The target is a phage protein, or possibly one domain of it, and the binder is a nanobody.

Target sequence: MSNTETMTKTSFADYVATQDARNTIQLNIRKYCLMLCDALLMDIERQHPNSGYKFFIEEGRKYHKIVMTDCGGSNSVHAFVDKKTGEVFKPASWKAPAKIVRYNLLSIESREQCFERADWAGGYLYVR

Starting nanobody: QVQLQESGGGLVQPGGSLRLSCAASGDISRFSVVGWYRQAPGHQRELVAVKGSSPYTDYTESVKGRFTISRDNARKMVYLQMNSLKPEDTAVYYCNALVLRRGGSLIKVYEYWGQGTQVTVSS

Modelled complex:
Amino acid sequence: MSNTETMTKTSFADYVATQDARNTIQLNIRKYCLMLCDALLMDIERQHPNSGYKFFIEEGRKYHKIVMTDCGGSNSVHAFVDKKTGEVFKPASWKAPAKIVRYNLLSIESREQCFERADWAGGYLYVR
Amino acid sequence: QVQLQESGGGLVQPGGSLRLSCAASGDISRFSVVGWYRQAPGHQRELVAVKGSSPYTDYTESVKGRFTISRDNARKMVYLQMNSLKPEDTAVYYCNALVLRRGGSLIKVYEYWGQGTQVTVSS
Repeated sequence: MSNTETMTKTSFADYVATQDARNTIQLNIRKYCLMLCDALLMDIERQHPNSGYKFFIEEGRKYHKIVMTDCGGSNSVHAFVDKKTGEVFKPASWKAPAKIVRYNLLSIESREQCFERADWAGGYLYVR
Repeated sequence: QVQLQESGGGLVQPGGSLRLSCAASGDISRFSVVGWYRQAPGHQRELVAVKGSSPYTDYTESVKGRFTISRDNARKMVYLQMNSLKPEDTAVYYCNALVLRRGGSLIKVYEYWGQGTQVTVSS
């Protein structure tokens, strides 16, 4: 329907282009969430080899939850990531993030700091 | 150092299947996230499928249910099984790998790309 090469209606073409950009952003945020899970695993395995800990994404309506499974199989929320903005939050509860943004996975500098400082215990998510 | 080489592309009719392979050489035991991207003429390179170390995978909407990414760490291989192929799947497909390395207390991310393999879906 939308076609940037023709004399089409601008508002319809703008709508389609906006939707494609949002889909691309959301897929990249998921990719960065997977990278965060692996960075956290690398962090704990350096300190506690063969720990048995795991990290995975649980997709919610607004957020990806970065979920940590301990060696006993218990789950806890490590972080929340907004599916549309890439903003990273520490948890306030199982269901909700804290309000203050700690990192943004769509910002190159912030994303690099997040990965470099990834800490399985969550220290990097606190405002000092 | 990591090097990636794709294979398995070719010409296939609509509805057909192809399996792309990506052979990695070098220090790949520390792959974090692997993926497949594609680029059609006149378009930007787009992420098609991604897989982390965990069982979690993700796909762009247009290929969900048709494409499956997998990896074999022992053989240093990444795969993309493509079923029910459509003309809009025609593109150069690139293997991509992200590798985490520890430098002291910090984690660094390195990205590697293959050279690409052409997939053409046409009658």

The site centers on a helical stretch of the target from Leu27 to Arg46, which mixes greasy and charged side chains. Beside it lie Phe55 and Phe56 on a strand, and Phe115 and Glu116 on another helix. Numbering runs sequentially along each chain rather than following an antibody scheme, and every edit is to the nanobody, whose binding loops are CDR1, CDR2 and CDR3. All structures and effects here come from computer prediction, not measurement.

## Round 1: Val109Ile

Is Val109Ile, in CDR3, likely to hurt the interaction? No, predicted binding stays about the same, so valine remains. Both side chains rest against target Met35 and Phe115, and the extra carbon finds no new partner.

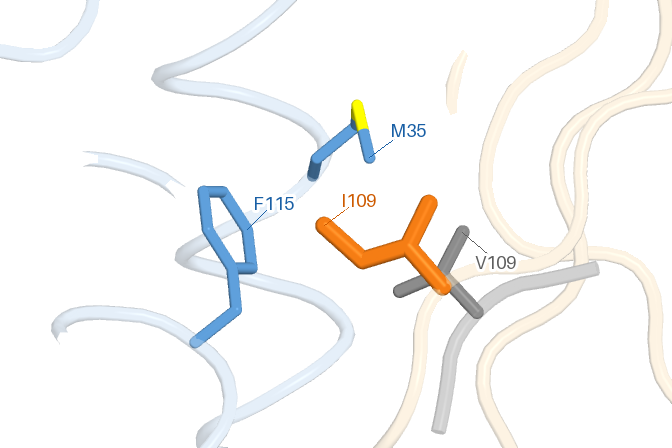
Val109Ile beside target Met35 and Phe115, with the old side chain gray, the new one orange and target residues blue. Throughout, dashed lines are the polar contacts of just the one model drawn; the text follows the consensus of the predictions, so the two can differ.

## Round 2: Leu98Gln

Does Leu98Gln, in CDR3, leave binding intact? Yes, and it improves the prediction, so it enters the working design. Glutamine keeps leucine's contact with target Met35. Nearby, binder Val33 and Val50 settle against target Lys31, while Val50 leaves target Leu34. A polar side chain may suit this spot near a charged lysine.

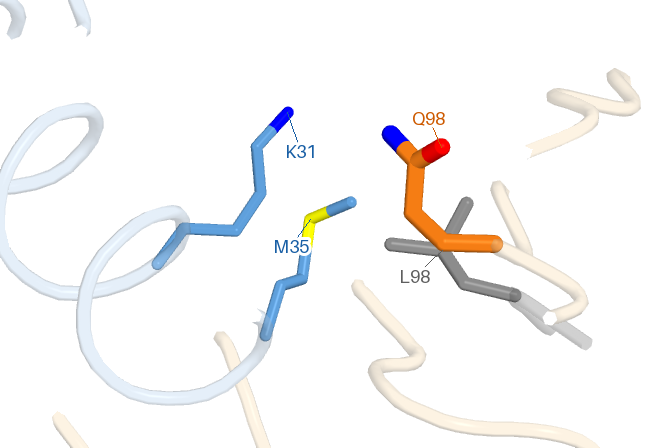
Leu98Gln with target Lys31 and Met35.

## Round 3: Leu106Phe

Is Leu106Phe, in CDR3, an improvement on the working design? No, it is predicted to be on par, and is dropped. The ring lies more fully against target Glu116 than leucine does, but offers a carboxylate little chemically.

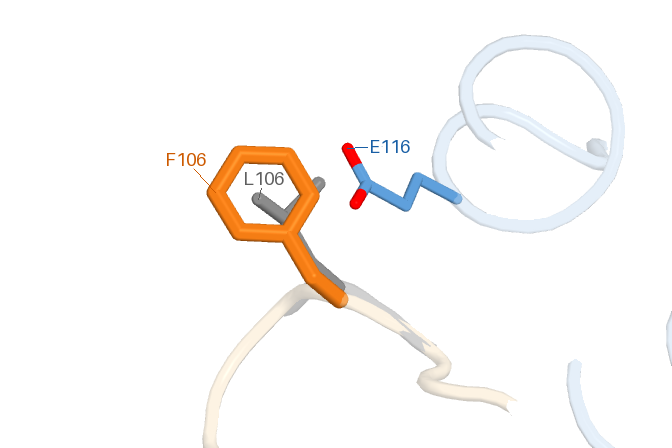
Leu106Phe beside target Glu116.

## Round 4: Tyr56Trp, Tyr59Trp, Arg102Ile

Is a variant with Tyr56Trp and Tyr59Trp in CDR2 and Arg102Ile in CDR3 worth making for tighter binding? Probably not; modelled binding looks unchanged, and none is kept.

Trp56 only grazes target Phe56, giving up tyrosine's contacts with target Leu34 and Ile57, including a hydrogen bond to the latter's backbone. Trp59 finds no lasting partner. Ile102 meets target Met42 and Arg46 without arginine's like charge, and binder Ser105 gains a backbone hydrogen bond to that Arg46. Gains and losses may cancel.

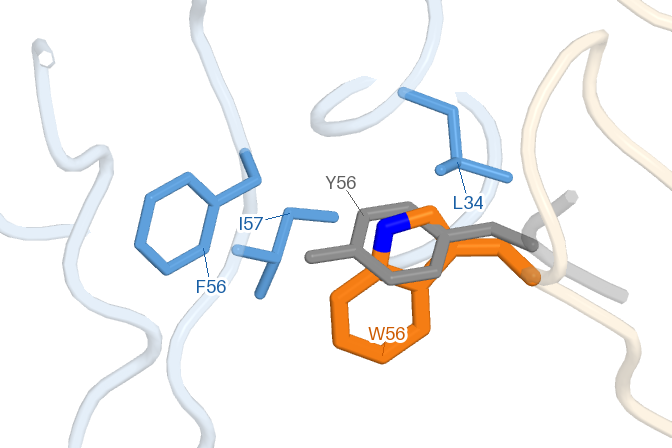
Tyr56Trp with target Leu34, Phe56 and Ile57.

## Round 5: Val33Asp

Is Val33Asp, in CDR1, likely to hurt the interaction? Yes, predicted binding is far worse, so valine stays. Valine nestles against target Lys31, Leu34 and Met35. Aspartate keeps only Met35 and brings a negative charge close to target Asp38, which loses its hydrogen bond with binder Ser32. Repulsion and lost packing probably outweigh the new contacts, including a salt bridge from binder Arg30 to target Glu45.

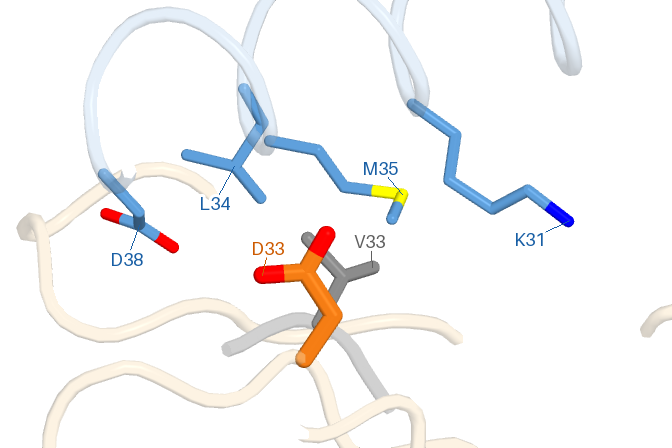
Val33Asp with target Lys31, Leu34, Met35 and Asp38.

## Round 6: Gln98Asn

Does Gln98Asn leave binding intact? Yes, and predicted binding improves, so the working design takes it. Asparagine still touches target Met35, while binder Asn96 gains a hydrogen bond and binder Glu111 a salt bridge, both with target Lys31. The shorter amide may give these neighbors room to reach the lysine.

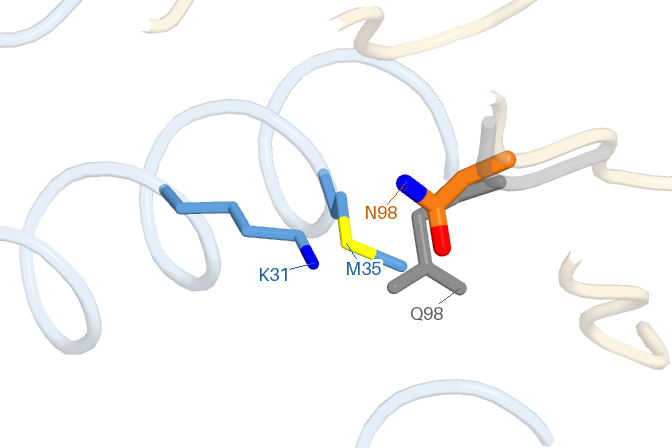
Gln98Asn with target Lys31 and Met35.

## Round 7: Val50Ala, Ser53Gly, Ser105Asp

Do Val50Ala and Ser53Gly in CDR2, with Ser105Asp in CDR3, improve on the working design? No, the prediction is level, and they are set aside. Trimming CDR2 removes Val50's contact with target Lys31 and Ser53's hydrogen bond to target Asp38. A salt bridge from Asp105 to target Arg46, plus new hydrogen bonds elsewhere, may compensate.

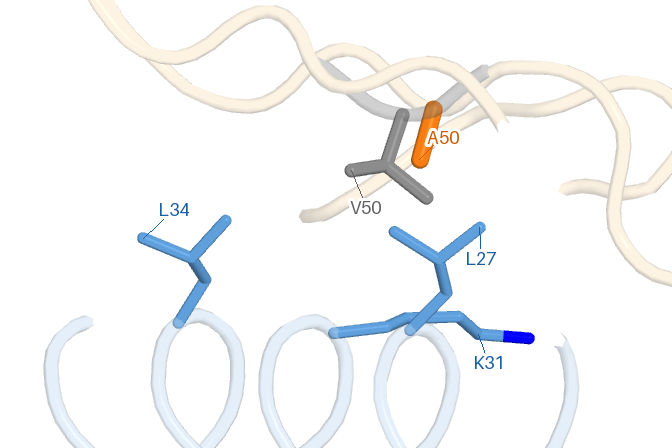
Val50Ala with target Leu27, Lys31 and Leu34.

## Round 8: Phe31Arg, Asn98Leu, Leu106Pro

Is Phe31Arg in CDR1, combined with Asn98Leu and Leu106Pro, worth synthesizing? No, it is predicted to bind worse and is discarded.

Arg31 forms a new salt bridge with target Glu45, Leu98 spreads across target Lys31, Tyr32 and Met35, and Pro106 still meets target Glu116. However, the hydrogen bonds from binder Ser32 to target Asp38 and from binder Asn96 to target Lys31 disappear. Earlier rounds make leucine's return a suspect, though this one cannot isolate it.

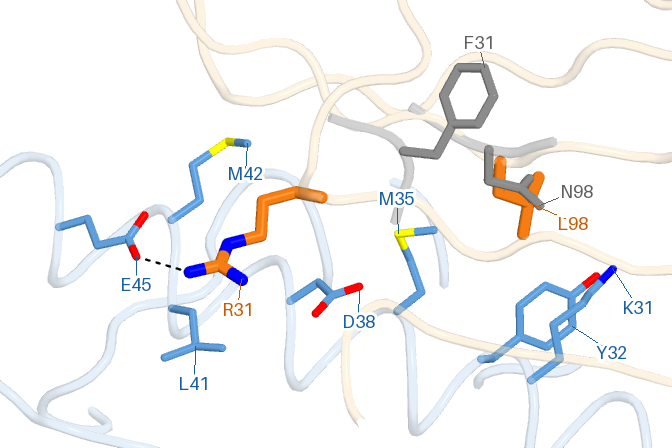
Asn98Leu and Phe31Arg with target Lys31, Tyr32, Met35, Asp38, Leu41, Met42 and Glu45.

## Round 9: Asp58Asn, Leu106His, Glu111Asp

Are Asp58Asn in CDR2 and Leu106His and Glu111Asp in CDR3 likely to hurt? Yes, computed binding weakens, so none carries forward. Neutral Asn58 still touches target Arg30 but loses the salt bridge, and the shorter Asp111 no longer reaches target Lys31. New hydrogen bonds, from His106 to the target's Glu116 backbone and from binder Asn98 to target Lys31, apparently fall short of replacing those charge pairs.

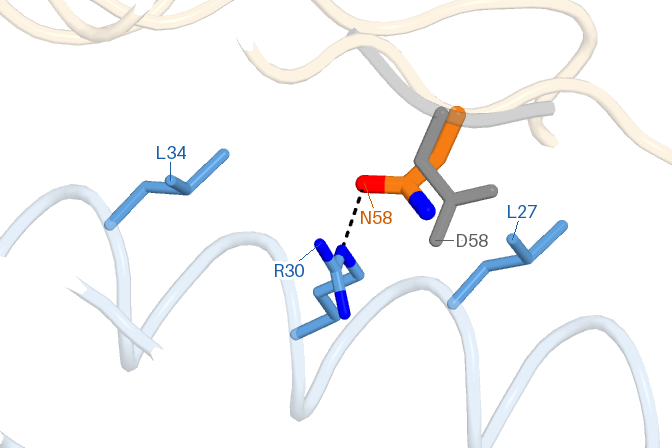
Asp58Asn with target Leu27, Arg30 and Leu34.

## Round 10: Leu106Lys

Does Leu106Lys leave binding intact? Yes, the prediction is essentially untouched, and leucine stays. Despite its opposite charge, lysine only skims target Glu116 and forms no salt bridge. Binder Arg102 picks up contact with target Met42, to no evident benefit.

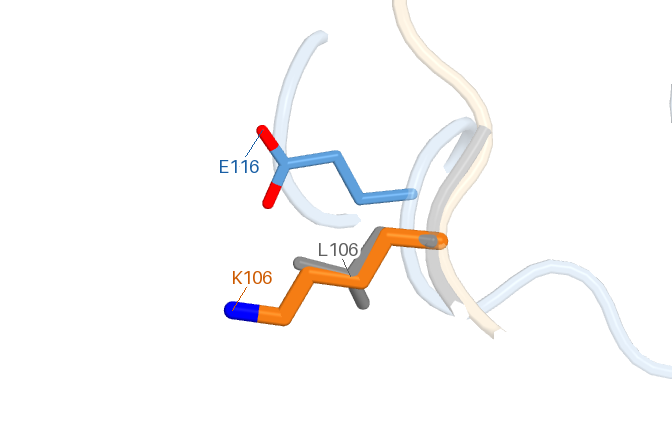
Leu106Lys beside target Glu116.

## Round 11: Gly52Asp

Is Gly52Asp, in CDR2, an improvement? No, it is on par in the model and is not adopted. Like glycine, aspartate merely brushes target Leu34. Binder Ser53 loses its hydrogen bond to target Asp38 without a clear cost.

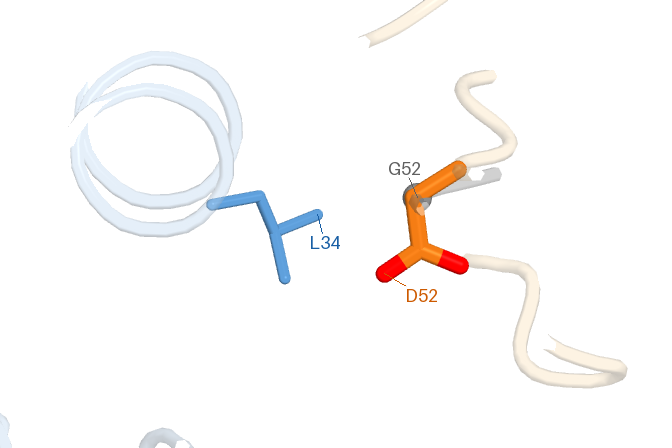
Gly52Asp beside target Leu34.

## Round 12: Asn96Leu

Is Asn96Leu, in CDR3, worth making for tighter binding? Probably not; expected binding is unchanged, so asparagine remains. Leucine gives up the hydrogen bond to target Lys31 and finds no replacement, suggesting that this bond alone is dispensable.

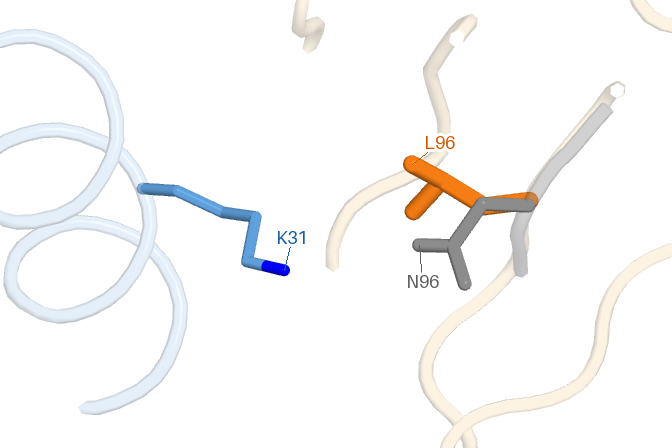
Asn96Leu beside target Lys31.

## Round 13: Val33Glu, Asp58Tyr, Ser105Asp

Are Val33Glu, Asp58Tyr and Ser105Asp likely to hurt the interaction? Yes, predicted binding falls sharply, and all are dropped. Glu33 retains contact with target Leu34 and Met35, even hydrogen bonding to the latter's backbone, but puts its charge near target Asp38. Tyr58 loses the salt bridge to target Arg30, while Asp105 gains one to target Arg46. The resemblance to Val33Asp points toward repulsion, without proving it.

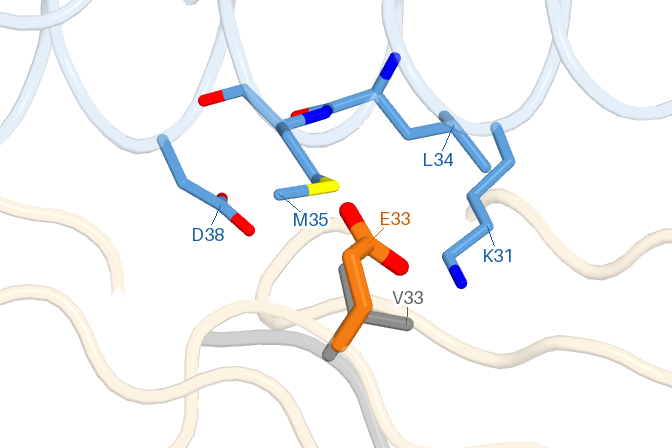
Val33Glu with target Lys31, Leu34, Met35 and Asp38.

## Round 14: Arg101Val

Does Arg101Val, in CDR3, leave binding intact? Yes, modelled binding hardly moves, and the working design stands. Arginine's glancing contact with target Met42 goes, as does the salt bridge from binder Arg102 to target Asp43. Neither seems essential.

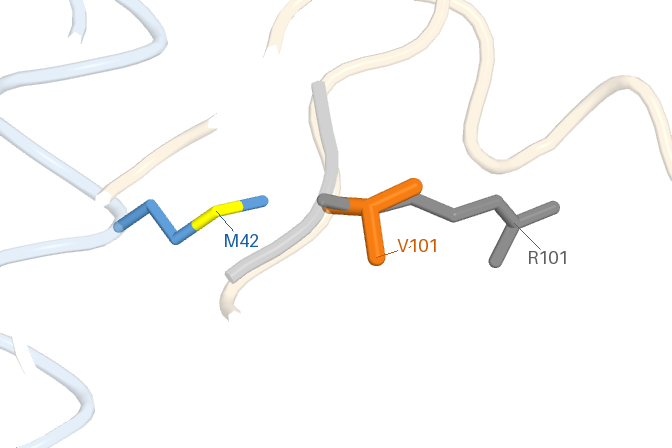
Arg101Val beside target Met42.

## Round 15: Val33Met

Is Val33Met an improvement on the working design? No, it is a predicted step backward, so valine stays. Methionine keeps target Leu34 and Met35 and adds Lys31, but binder Ser32 no longer nestles against target Asp38. Beyond charge, size or shape seems to matter here: a longer side chain may nudge the loop aside.

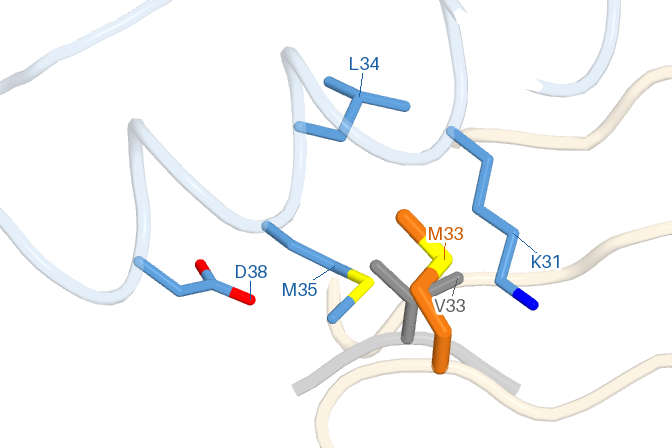
Val33Met with target Lys31, Leu34, Met35 and Asp38.

## Round 16: Asp58Ser

Is Asp58Ser worth synthesizing? Probably not; predicted binding looks the same, and aspartate stays. Serine still touches target Arg30 but loses the salt bridge, along with contact to target Leu27. Losing that bridge alone is therefore unlikely to explain round 9.

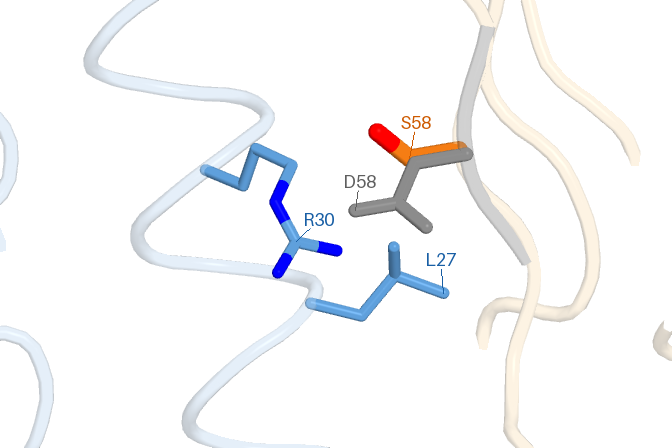
Asp58Ser with target Leu27 and Arg30.

## Round 17: Asp58Tyr, Arg101Ile, Arg102Ser

Are Asp58Tyr, Arg101Ile and Arg102Ser likely to hurt? No, the computed interaction holds level, and the working design is unchanged. Tyr58 trades the salt bridge with target Arg30 for contact with target Leu34, while Ile101 stays peripheral. Ser102 lies against target Met42, shedding both an attraction to target Asp43 and a likely repulsion from target Arg46, which may balance out.

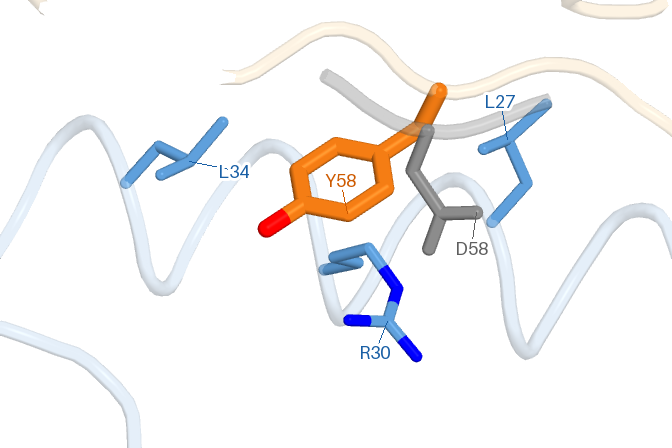
Asp58Tyr with target Leu27, Arg30 and Leu34.

## Round 18: Gly52Asn, Pro55Asp, Val109Ser

Do Gly52Asn and Pro55Asp in CDR2, with Val109Ser, leave binding intact? Yes, and they improve the prediction, so all join the working design.

Where glycine only grazes target Leu34, Asn52 sits against it and hydrogen bonds to target Asp38, which also gains a bond from the backbone of binder Ser53. Position 55 has no stable partner before or after, and Ser109 largely withdraws from target Met35 and Phe115. Asparagine can donate a hydrogen bond that round 11's aspartate cannot, a plausible explanation, but the credit belongs to the edits together.

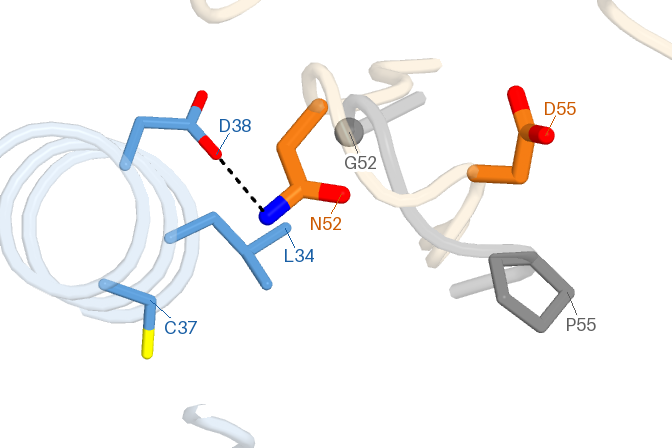
Gly52Asn and Pro55Asp with target Leu34, Cys37 and Asp38.

## The resulting design

The best design overall carries Gly52Asn, Pro55Asp, Leu98Asn and Val109Ser. It is predicted to bind far better than the start, with a confidently modelled interface.

Final sequence: QVQLQESGGGLVQPGGSLRLSCAASGDISRFSVVGWYRQAPGHQRELVAVKNSSDYTDYTESVKGRFTISRDNARKMVYLQMNSLKPEDTAVYYCNANVLRRGGSLIKSYEYWGQGTQVTVSS

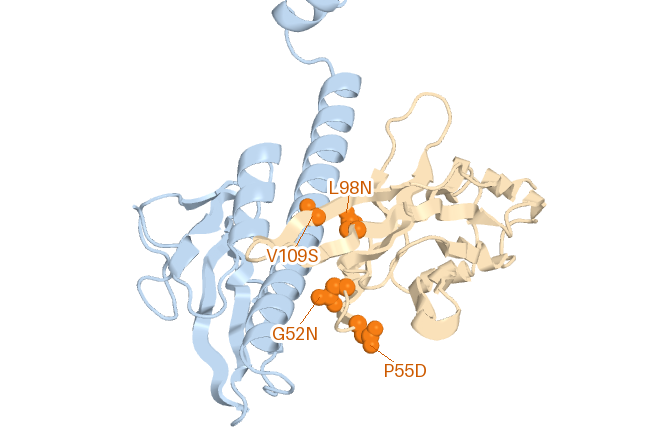
The final complex, with the target pale blue, the binder pale orange and side chains that differ from the start as orange spheres.

## What this target wants

The predictions favor a compact hydrophobic side chain at binder position 33, against target Leu34 and Met35, and a short polar one at 98, where asparagine beats glutamine and glutamine beats leucine. They also appear to favor hydrogen bond donors around target Asp38, supplied by binder Ser32, Asn52 and Ser53, and polar partners for target Lys31, supplied by framework Tyr37 and by Asn96 and Glu111 in CDR3. Binder Leu47, Leu100 and Ile107 add hydrophobic contact, though no edit tests them.

Binder positions 58, 96, 101, 106 and 109 each tolerate the single edits tried, so a visible contact is not necessarily an important one. The predictions argue against leucine at 98 and, less certainly, against shortening Glu111. Their clearest warning is at position 33: avoid extra length there, and above all avoid an acid facing the target's Asp38.